The surface that the binder covered on its target, a 6-carboxy-5,6,7,8-tetrahydropterin synthase from the PVC group, ran from a set of strands, across neighboring loops, to a helix. It mixed nonpolar side chains with polar and charged groups. The binder was a helical minibinder of 66 residues.

Target sequence: MKISKEFDWEMAHRLLDHESGCRNMHGHSYRMELEIEGEPDESGMIVDFDQVSKILRPLIAELDHSFLCDERDAVLIAFLREQDMKHKVVPFRTTVENLCTYFAGHLQTALAPISNVQGFSMRIYETARNSAVVDVKLREE

Starting binder sequence: MTLKEVLELYYEVKGKKPTPQDKYMFYNVGLNIYQKDPELFAKLVDESTTGEEIKKIMDDFYDENF

Backbone model:
Amino acid sequence: MKISKEFDWEMAHRLLDHESGCRNMHGHSYRMELEIEGEPDESGMIVDFDQVSKILRPLIAELDHSFLCDERDAVLIAFLREQDMKHKVVPFRTTVENLCTYFAGHLQTALAPISNVQGFSMRIYETARNSAVVDVKLREE
Amino acid sequence: MTLKEVLELYYEVKGKKPTPQDKYMFYNVGLNIYQKDPELFAKLVDESTTGEEIKKIMDDFYDENF
Repeated sequence: MKISKEFDWEMAHRLLDHESGCRNMHGHSYRMELEIEGEPDESGMIVDFDQVSKILRPLIAELDHSFLCDERDAVLIAFLREQDMKHKVVPFRTTVENLCTYFAGHLQTALAPISNVQGFSMRIYETARNSAVVDVKLREE
Repeated sequence: MTLKEVLELYYEVKGKKPTPQDKYMFYNVGLNIYQKDPELFAKLVDESTTGEEIKKIMDDFYDENF
């Protein structure tokens, strides 16, 4: 059985790339589509939707209306700090692939103890047409 | 002034409400001034700098560099 939940946020970033137009700061309206697979427990739920929200919303709140910074972008980080602008520093290039891996890793850790959860699929859209997906299997079968 | 206050004065002179993408480009131009011409950045954020001066600084830098 599968349950689903969606999240969204607004975030800006840039990519350190000599050959890409993405080196300018730009923003996206990100959307996450999450599907969790498992079997309902005694309460009739695979997992409580509020529990999923409690895992993901704090992470999303750090990114929402914020700048996501690759830690190697020292100039951007110094600038945002000096201008007192909301930002988060991460140890990876801020591609939608890496962002999806980041969120999936956190959710995997949080859901791993929940024995009736088999796994999940997380898709993050950076535009209406461009997305990355990570599929996580928490149990053998 | 903060760059957020500079943005507000810029768009007040321009007579337009900035979209989120307008703000990101504004901050990108500000970042490039900060890195390439620190004296110009100091003038841009100076409390005495008028909205008309801000607009000229930002527009001229954008036209030369973007």

All structures, and every verdict on whether a mutation strengthened, weakened or maintained binding, came from computation rather than measurement. Each trial was made on the best design so far, called the template, and compared with it.

## Trial 1: Positions 24 and 31

Y24->F + L31->F, both in the binder's second helix, was computed to be strongly favorable. Tyrosine 24 had rested against target A12, H26 and G27. Phenylalanine, which lacks the hydroxyl, left H26 but added target E10, M11, H65 and F67. At position 31, the new ring kept leucine's contacts with target M25, V75, L76 and F79 and also reached R14.

Elsewhere, binder P20 met target E10 and binder N32 formed a hydrogen bond to target N24, while binder Q21 lost its bond to the target G27 backbone. Broader nonpolar packing probably contributed, though this trial could not divide the credit between the mutations. Both entered the template.

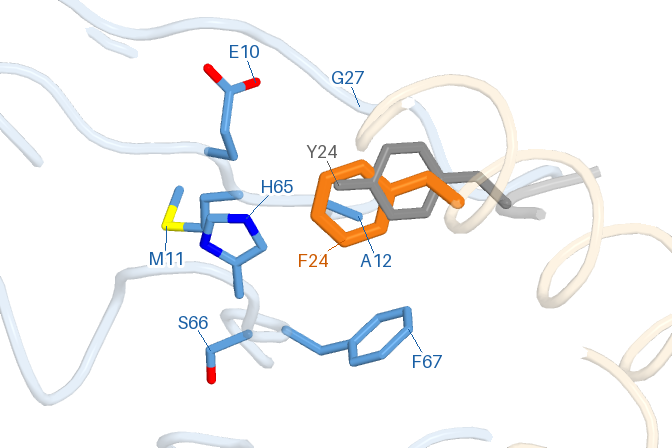
Y24->F is shown near target E10, M11, A12, G27, H65 and F67, with the old side chain gray, the new one orange and target residues blue. In every panel, a dashed line is a polar contact in that particular model; the discussion ignores those that don't recur across predictions.

## Trial 2: Position 41

F41->V, in the third helix, was expected to hurt binding greatly. The phenylalanine had lain against F79 and Q83 on the target helix. A short, branched valine may have been unable to fill that space, but the mutant could not be placed reliably on the target, so its contacts remained uncertain. The template kept F41.

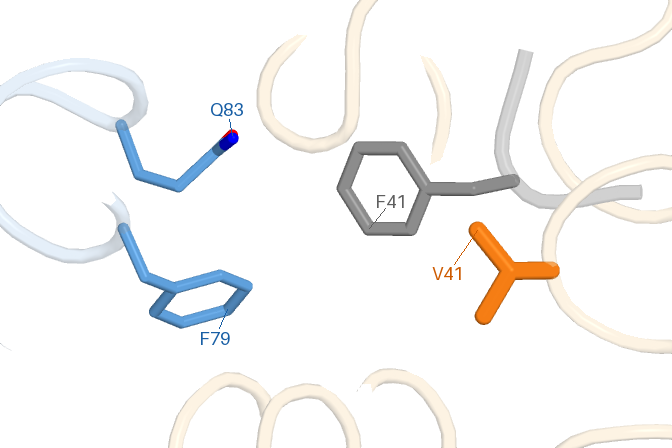
F41->V is shown beside target F79 and Q83.

## Trial 3: Position 20

P20->A, early in the second helix, was computed to be roughly neutral. Alanine touched target E10 just as proline had, and binder Q21 gained contact with target H28. Either small side chain apparently sufficed here, and the template retained proline.

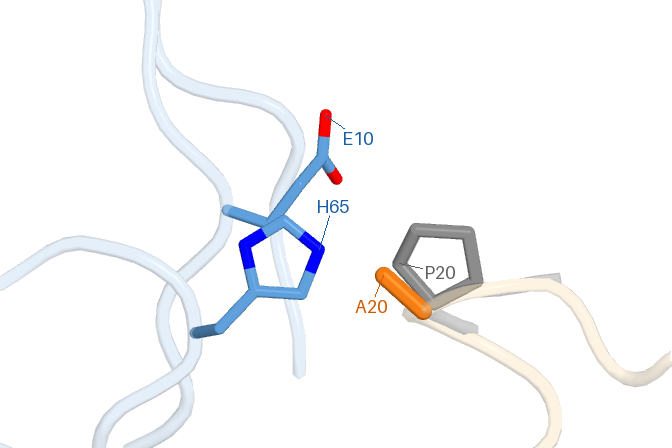
P20->A is shown with target E10 and H65.

## Trial 4: Position 28

N28->I, midway along the second helix, was computed to be unfavorable. Asparagine had nestled against target N24 and M25, hydrogen bonding to N24 and to the backbone of M25. Isoleucine, whose side chain cannot form such bonds, lay against target A12, M25 and F67.

Binder K4 gained a salt bridge to target D84, but binder F24 and F31 lost touch with target G27 and V75, respectively. This target loop seemed to prefer a polar partner, and N28 stayed.

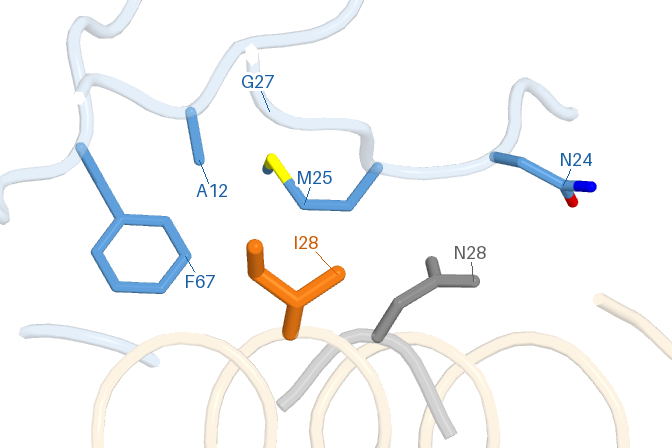
N28->I is shown among target A12, N24, M25, G27 and F67.

## Trial 5: Position 32

One helical turn further along, N32->D was expected to hurt severely. Asparagine had hydrogen bonded to target N24, whereas aspartate found no lasting partner. Binder N28 also lost its bond to that residue, and binder F24 left target F67. Aspartate is similar in shape, but it is charged and lacks the amide's hydrogen bond donor, which plausibly disrupted this small polar network. The mutation was dropped.

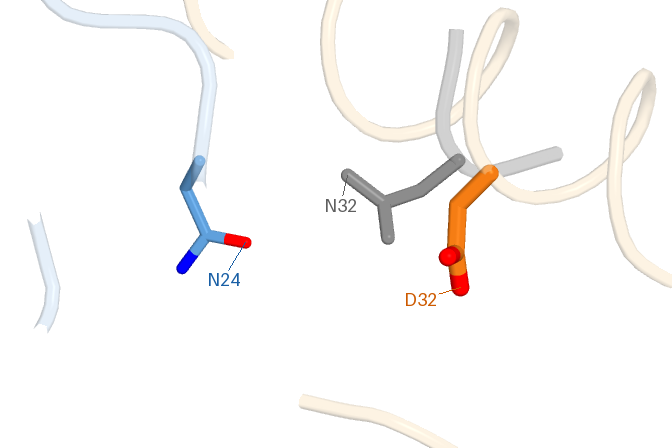
N32->D is shown next to target N24.

## Trial 6: Position 21

Q21->N, in the second helix, was computed to be unfavorable. Glutamine had only grazed target E10, G27, H28 and S29, and the shorter asparagine brushed G27 alone. Reach may have mattered, although such faint contacts offered little explanation. Q21 remained.

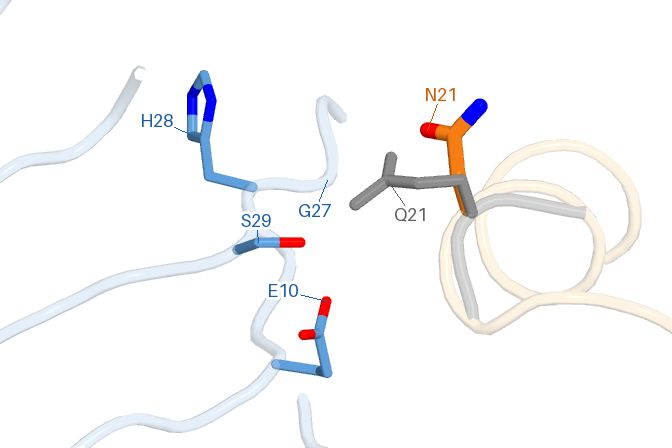
Q21->N is shown near target E10, G27, H28 and S29.

## Trial 7: Position 2

T2->K, in the binder's N-terminal loop, was expected to help. Threonine had scarcely reached target Q83. Lysine settled against it and hydrogen bonded to the backbone of target E82, suggesting that a longer residue could better engage the end of the target helix. The mutation joined the template, even though binder N28 lost its bond to target N24 and binder F41 its contact with target Q83.

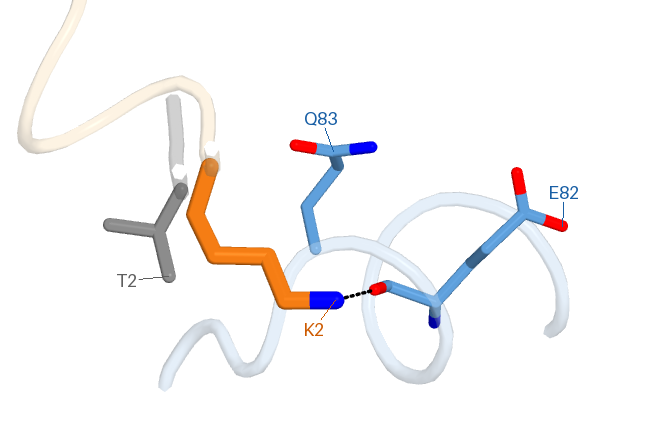
T2->K is shown with target E82 and Q83.

## Trial 8: Position 35

Q35->E, late in the second helix, was computed to be highly unfavorable. Glutamine had leaned on target V75, while glutamate formed a salt bridge with target R14 instead. Binder K2 came away from target Q83, and binder P20 and Q21 lost their interactions with target E10. Charged groups are costly to remove from water, and the new ion pair apparently did not repay the losses. The template kept Q35.

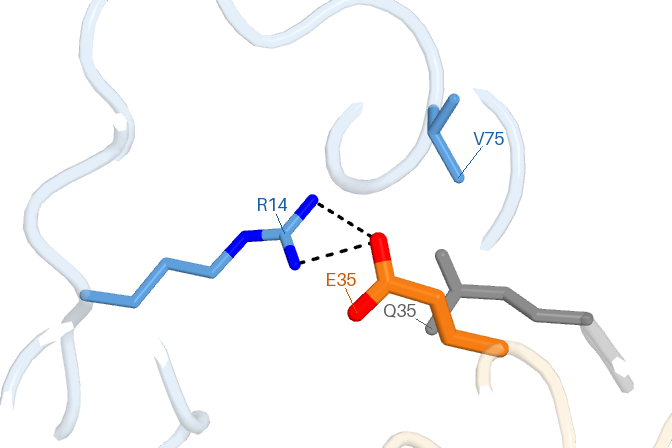
Q35->E is shown alongside target R14 and V75.

## Trial 9: Position 31

F31->L, which restored the starting residue, was expected to hurt substantially. Leucine still met target M25, L76 and F79 but lacked the ring's contacts with R14 and V75. Binder Y34 picked up packing against target V75 and E82, while binder P20 and Q21 lost interactions with target E10.

This reversal isolated one mutation from the first trial and showed that F31 mattered to the prediction in its own right, probably by spanning more of the nonpolar patch. It was retained.

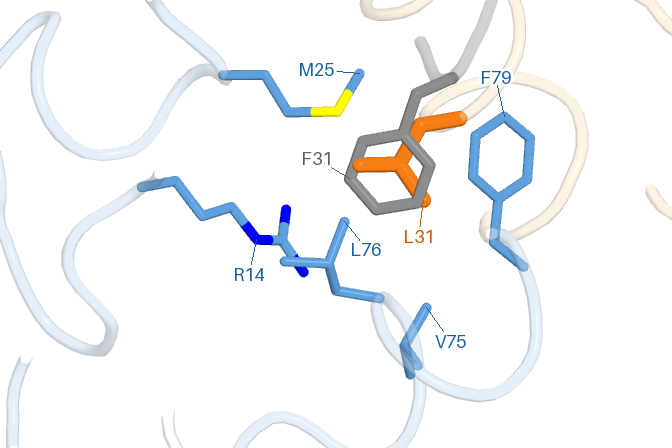
F31->L is shown among target R14, M25, V75, L76 and F79.

## Trial 10: Position 34

Y34->W, in the second helix, was computed to be favorable. Like tyrosine, tryptophan lay against target F79 and hydrogen bonded to target E82. Binder N28 regained its bond to target N24, and binder F41 traded target F79 for Q83. The larger indole may have covered the target helix better while still supplying a donor, though its unchanged partners left the cause open. W34 was carried forward.

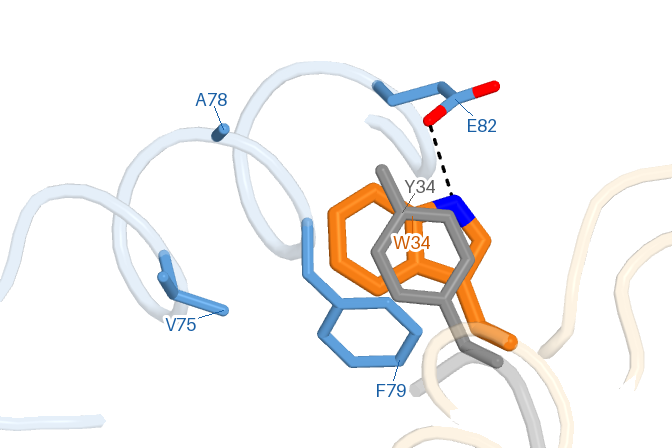
Y34->W is shown with target V75, A78, F79 and E82.

## Trial 11: Position 1

At the binder's N terminus, M1->Q was expected to hurt greatly. Methionine had made only glancing contact with target Q83, and glutamine made no persistent contact at all. Binder F41 regained target F79, but binder Q21 and F24 left target G27, and binder N28 lost its bond to target N24. The local contacts did not explain so large an effect. M1 stayed.

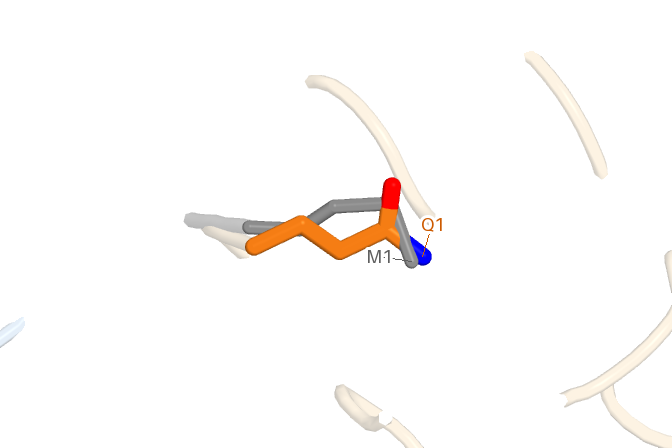
M1->Q is shown with no target residue near enough to be drawn.

## Trial 12: Position 31

F31->N was computed to be strongly unfavorable. Of the ring's partners, target R14, M25, V75, L76 and F79, asparagine kept only F79 and otherwise met target F67 and M85. The binder shifted on the surface, gaining hydrogen bonds to target H65 and the M25 backbone but losing the contact between binder L3 and target F79. A small polar amide seemed a poor anchor for this largely hydrophobic patch, and the template was unchanged.

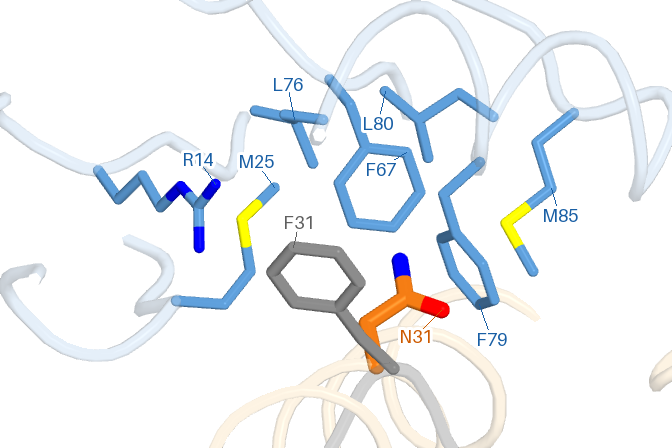
F31->N is shown among target R14, M25, F67, L76, F79 and M85.

## Trial 13: Positions 27 and 31

Y27->A + F31->W, both in the second helix, was expected to hurt severely. Alanine still touched target F67 and M85, and tryptophan had the same partners as phenylalanine. Binder Q21, however, moved from target E10 and G27 to H65.

Keeping the same neighbors does not guarantee the same fit: alanine may have left a gap, or tryptophan may have crowded its site. Neither could be blamed alone, and neither was kept.

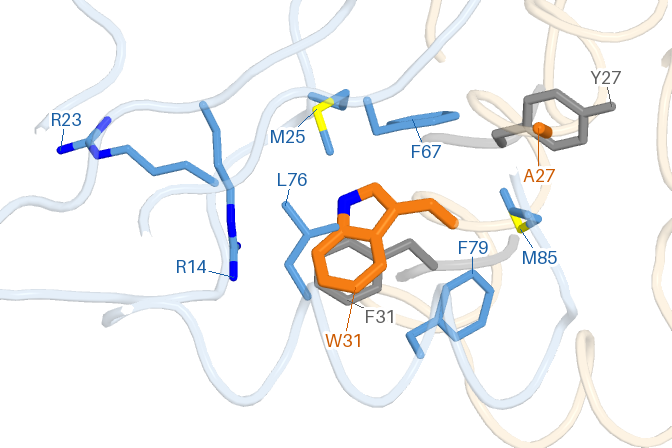
Y27->A + F31->W is shown with target R14, M25, F67, L76, F79 and M85.

## Trial 14: Positions 24 and 27

F24->A + Y27->S was computed to be unfavorable. Alanine touched only target H26, giving up phenylalanine's broad contact with the target strands, and serine kept target F67 but lost M85. Binder N32 also lost its bond to target N24. Removing both rings probably left too little packing, although their separate shares were unknown. The pair was discarded.

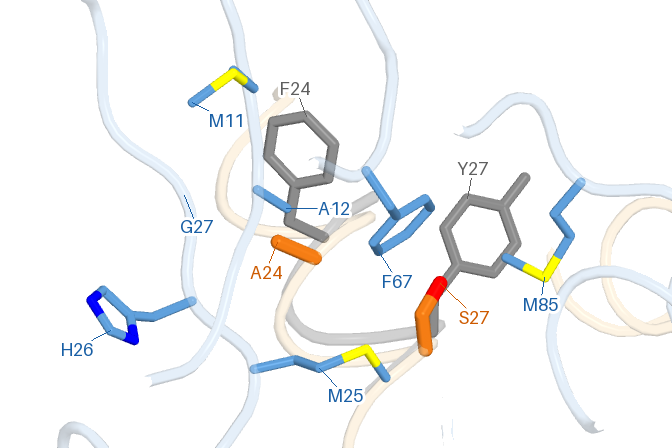
F24->A + Y27->S is shown near target M11, A12, H26, G27, F67 and M85.

## Trial 15: Position 41

F41->L was expected to hurt by a wide margin. Phenylalanine had rested on target Q83 in this template, whereas leucine merely skimmed target F79. Binder Q35 gained a hydrogen bond to target R14, but binder K2 lost target Q83, and binder P20 and Q21 lost interactions with target E10. As with valine, hydrophobicity alone seemed unable to replace the ring, and F41 stayed.

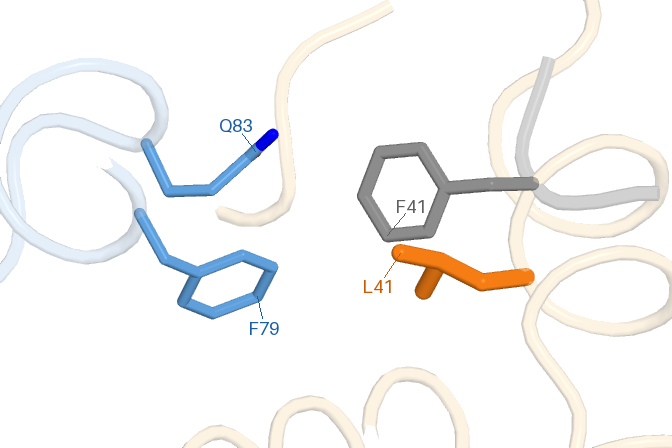
F41->L is shown beside target F79 and Q83.

## Trial 16: Position 24

F24->H was computed to be highly unfavorable. Histidine held on to target A12 and G27 but lost E10, M11, H65 and F67, and binder Q21 lost interactions with target E10 and G27. The smaller, more polar ring probably suited this site poorly. Lost packing could not be the whole explanation, since the double mutant with alanine here had suffered less. The template kept F24.

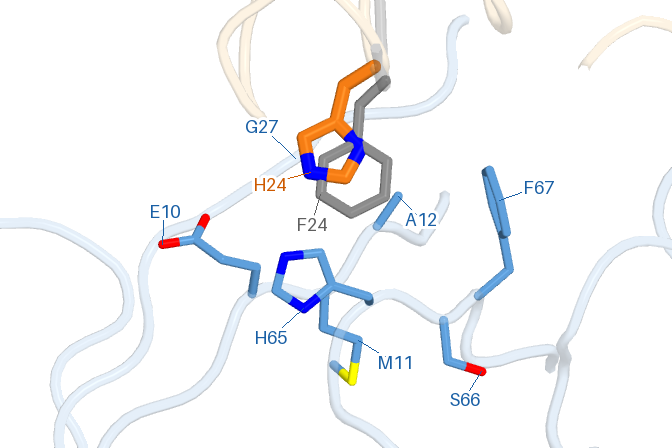
F24->H is shown among target E10, M11, A12, G27, H65 and F67.

## Trial 17: Position 41

F41->Q was expected to hurt. Glutamine made only faint contact with target Q83, where phenylalanine had packed, and binder N32 lost its bond to target N24. Every replacement at this position thus pointed to a need for the ring's size or shape, though the contacts did not reveal why glutamine cost less than valine or leucine. The mutation was not adopted.

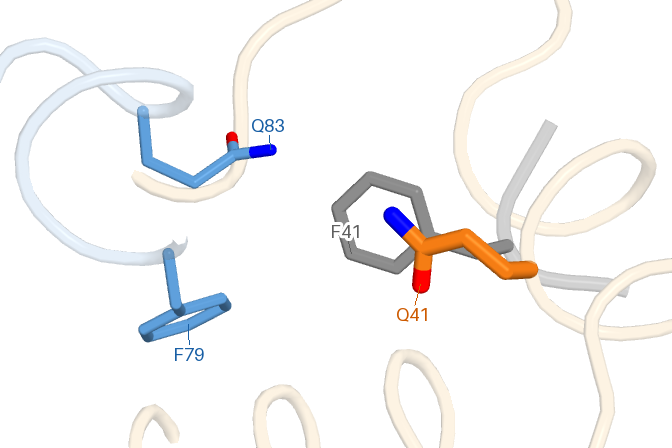
F41->Q is shown next to target F79 and Q83.

## The resulting design

The best design overall was the template from trial 10, carrying T2->K + Y24->F + L31->F + Y34->W. It was computed to be far more favorable than the start, and its interface was predicted with confidence.

Final binder sequence: MKLKEVLELYYEVKGKKPTPQDKFMFYNVGFNIWQKDPELFAKLVDESTTGEEIKKIMDDFYDENF

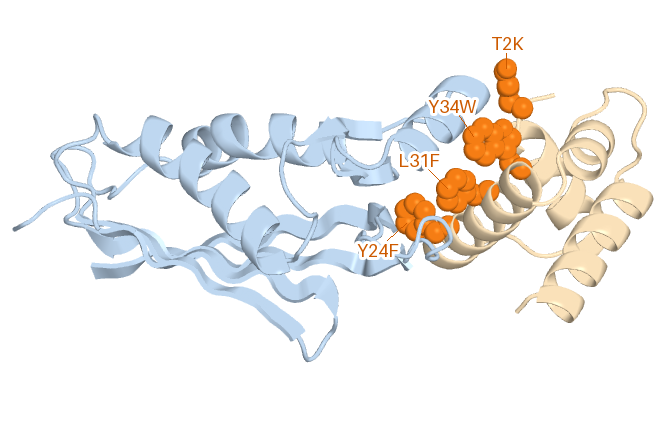
The whole final complex is shown with the target pale blue, the binder pale orange and the side chains that differ from the start as orange spheres.

## What this target wanted from a binder

The predictions favored an interface built on the binder's second helix, with one phenylalanine at position 24 against target M11, A12 and F67, and another at 31 against target M25, V75, L76 and F79. Tryptophan was preferred to tyrosine at binder position 34, facing target F79 and E82. Binder Y27 covered target F67 and M85, but was never tested alone.

Around these rings, the predictions favored neutral amides on the binder: N28 and N32 for hydrogen bonds to the loop around target N24, Q21 to reach target E10, and Q35 beside target V75. Near target Q83, they favored lysine at binder position 2 and phenylalanine at 41, along with methionine at 1 for unclear reasons. Binder position 20 accepted either proline or alanine.

The changes to avoid, by these predictions, were smaller or more polar side chains at binder positions 24, 31 and 41, a nonpolar replacement at 28, a shorter amide at 21, and alanine at 27 combined with tryptophan at 31. Negative charge was also disfavored at 32 and 35, even when it formed a salt bridge.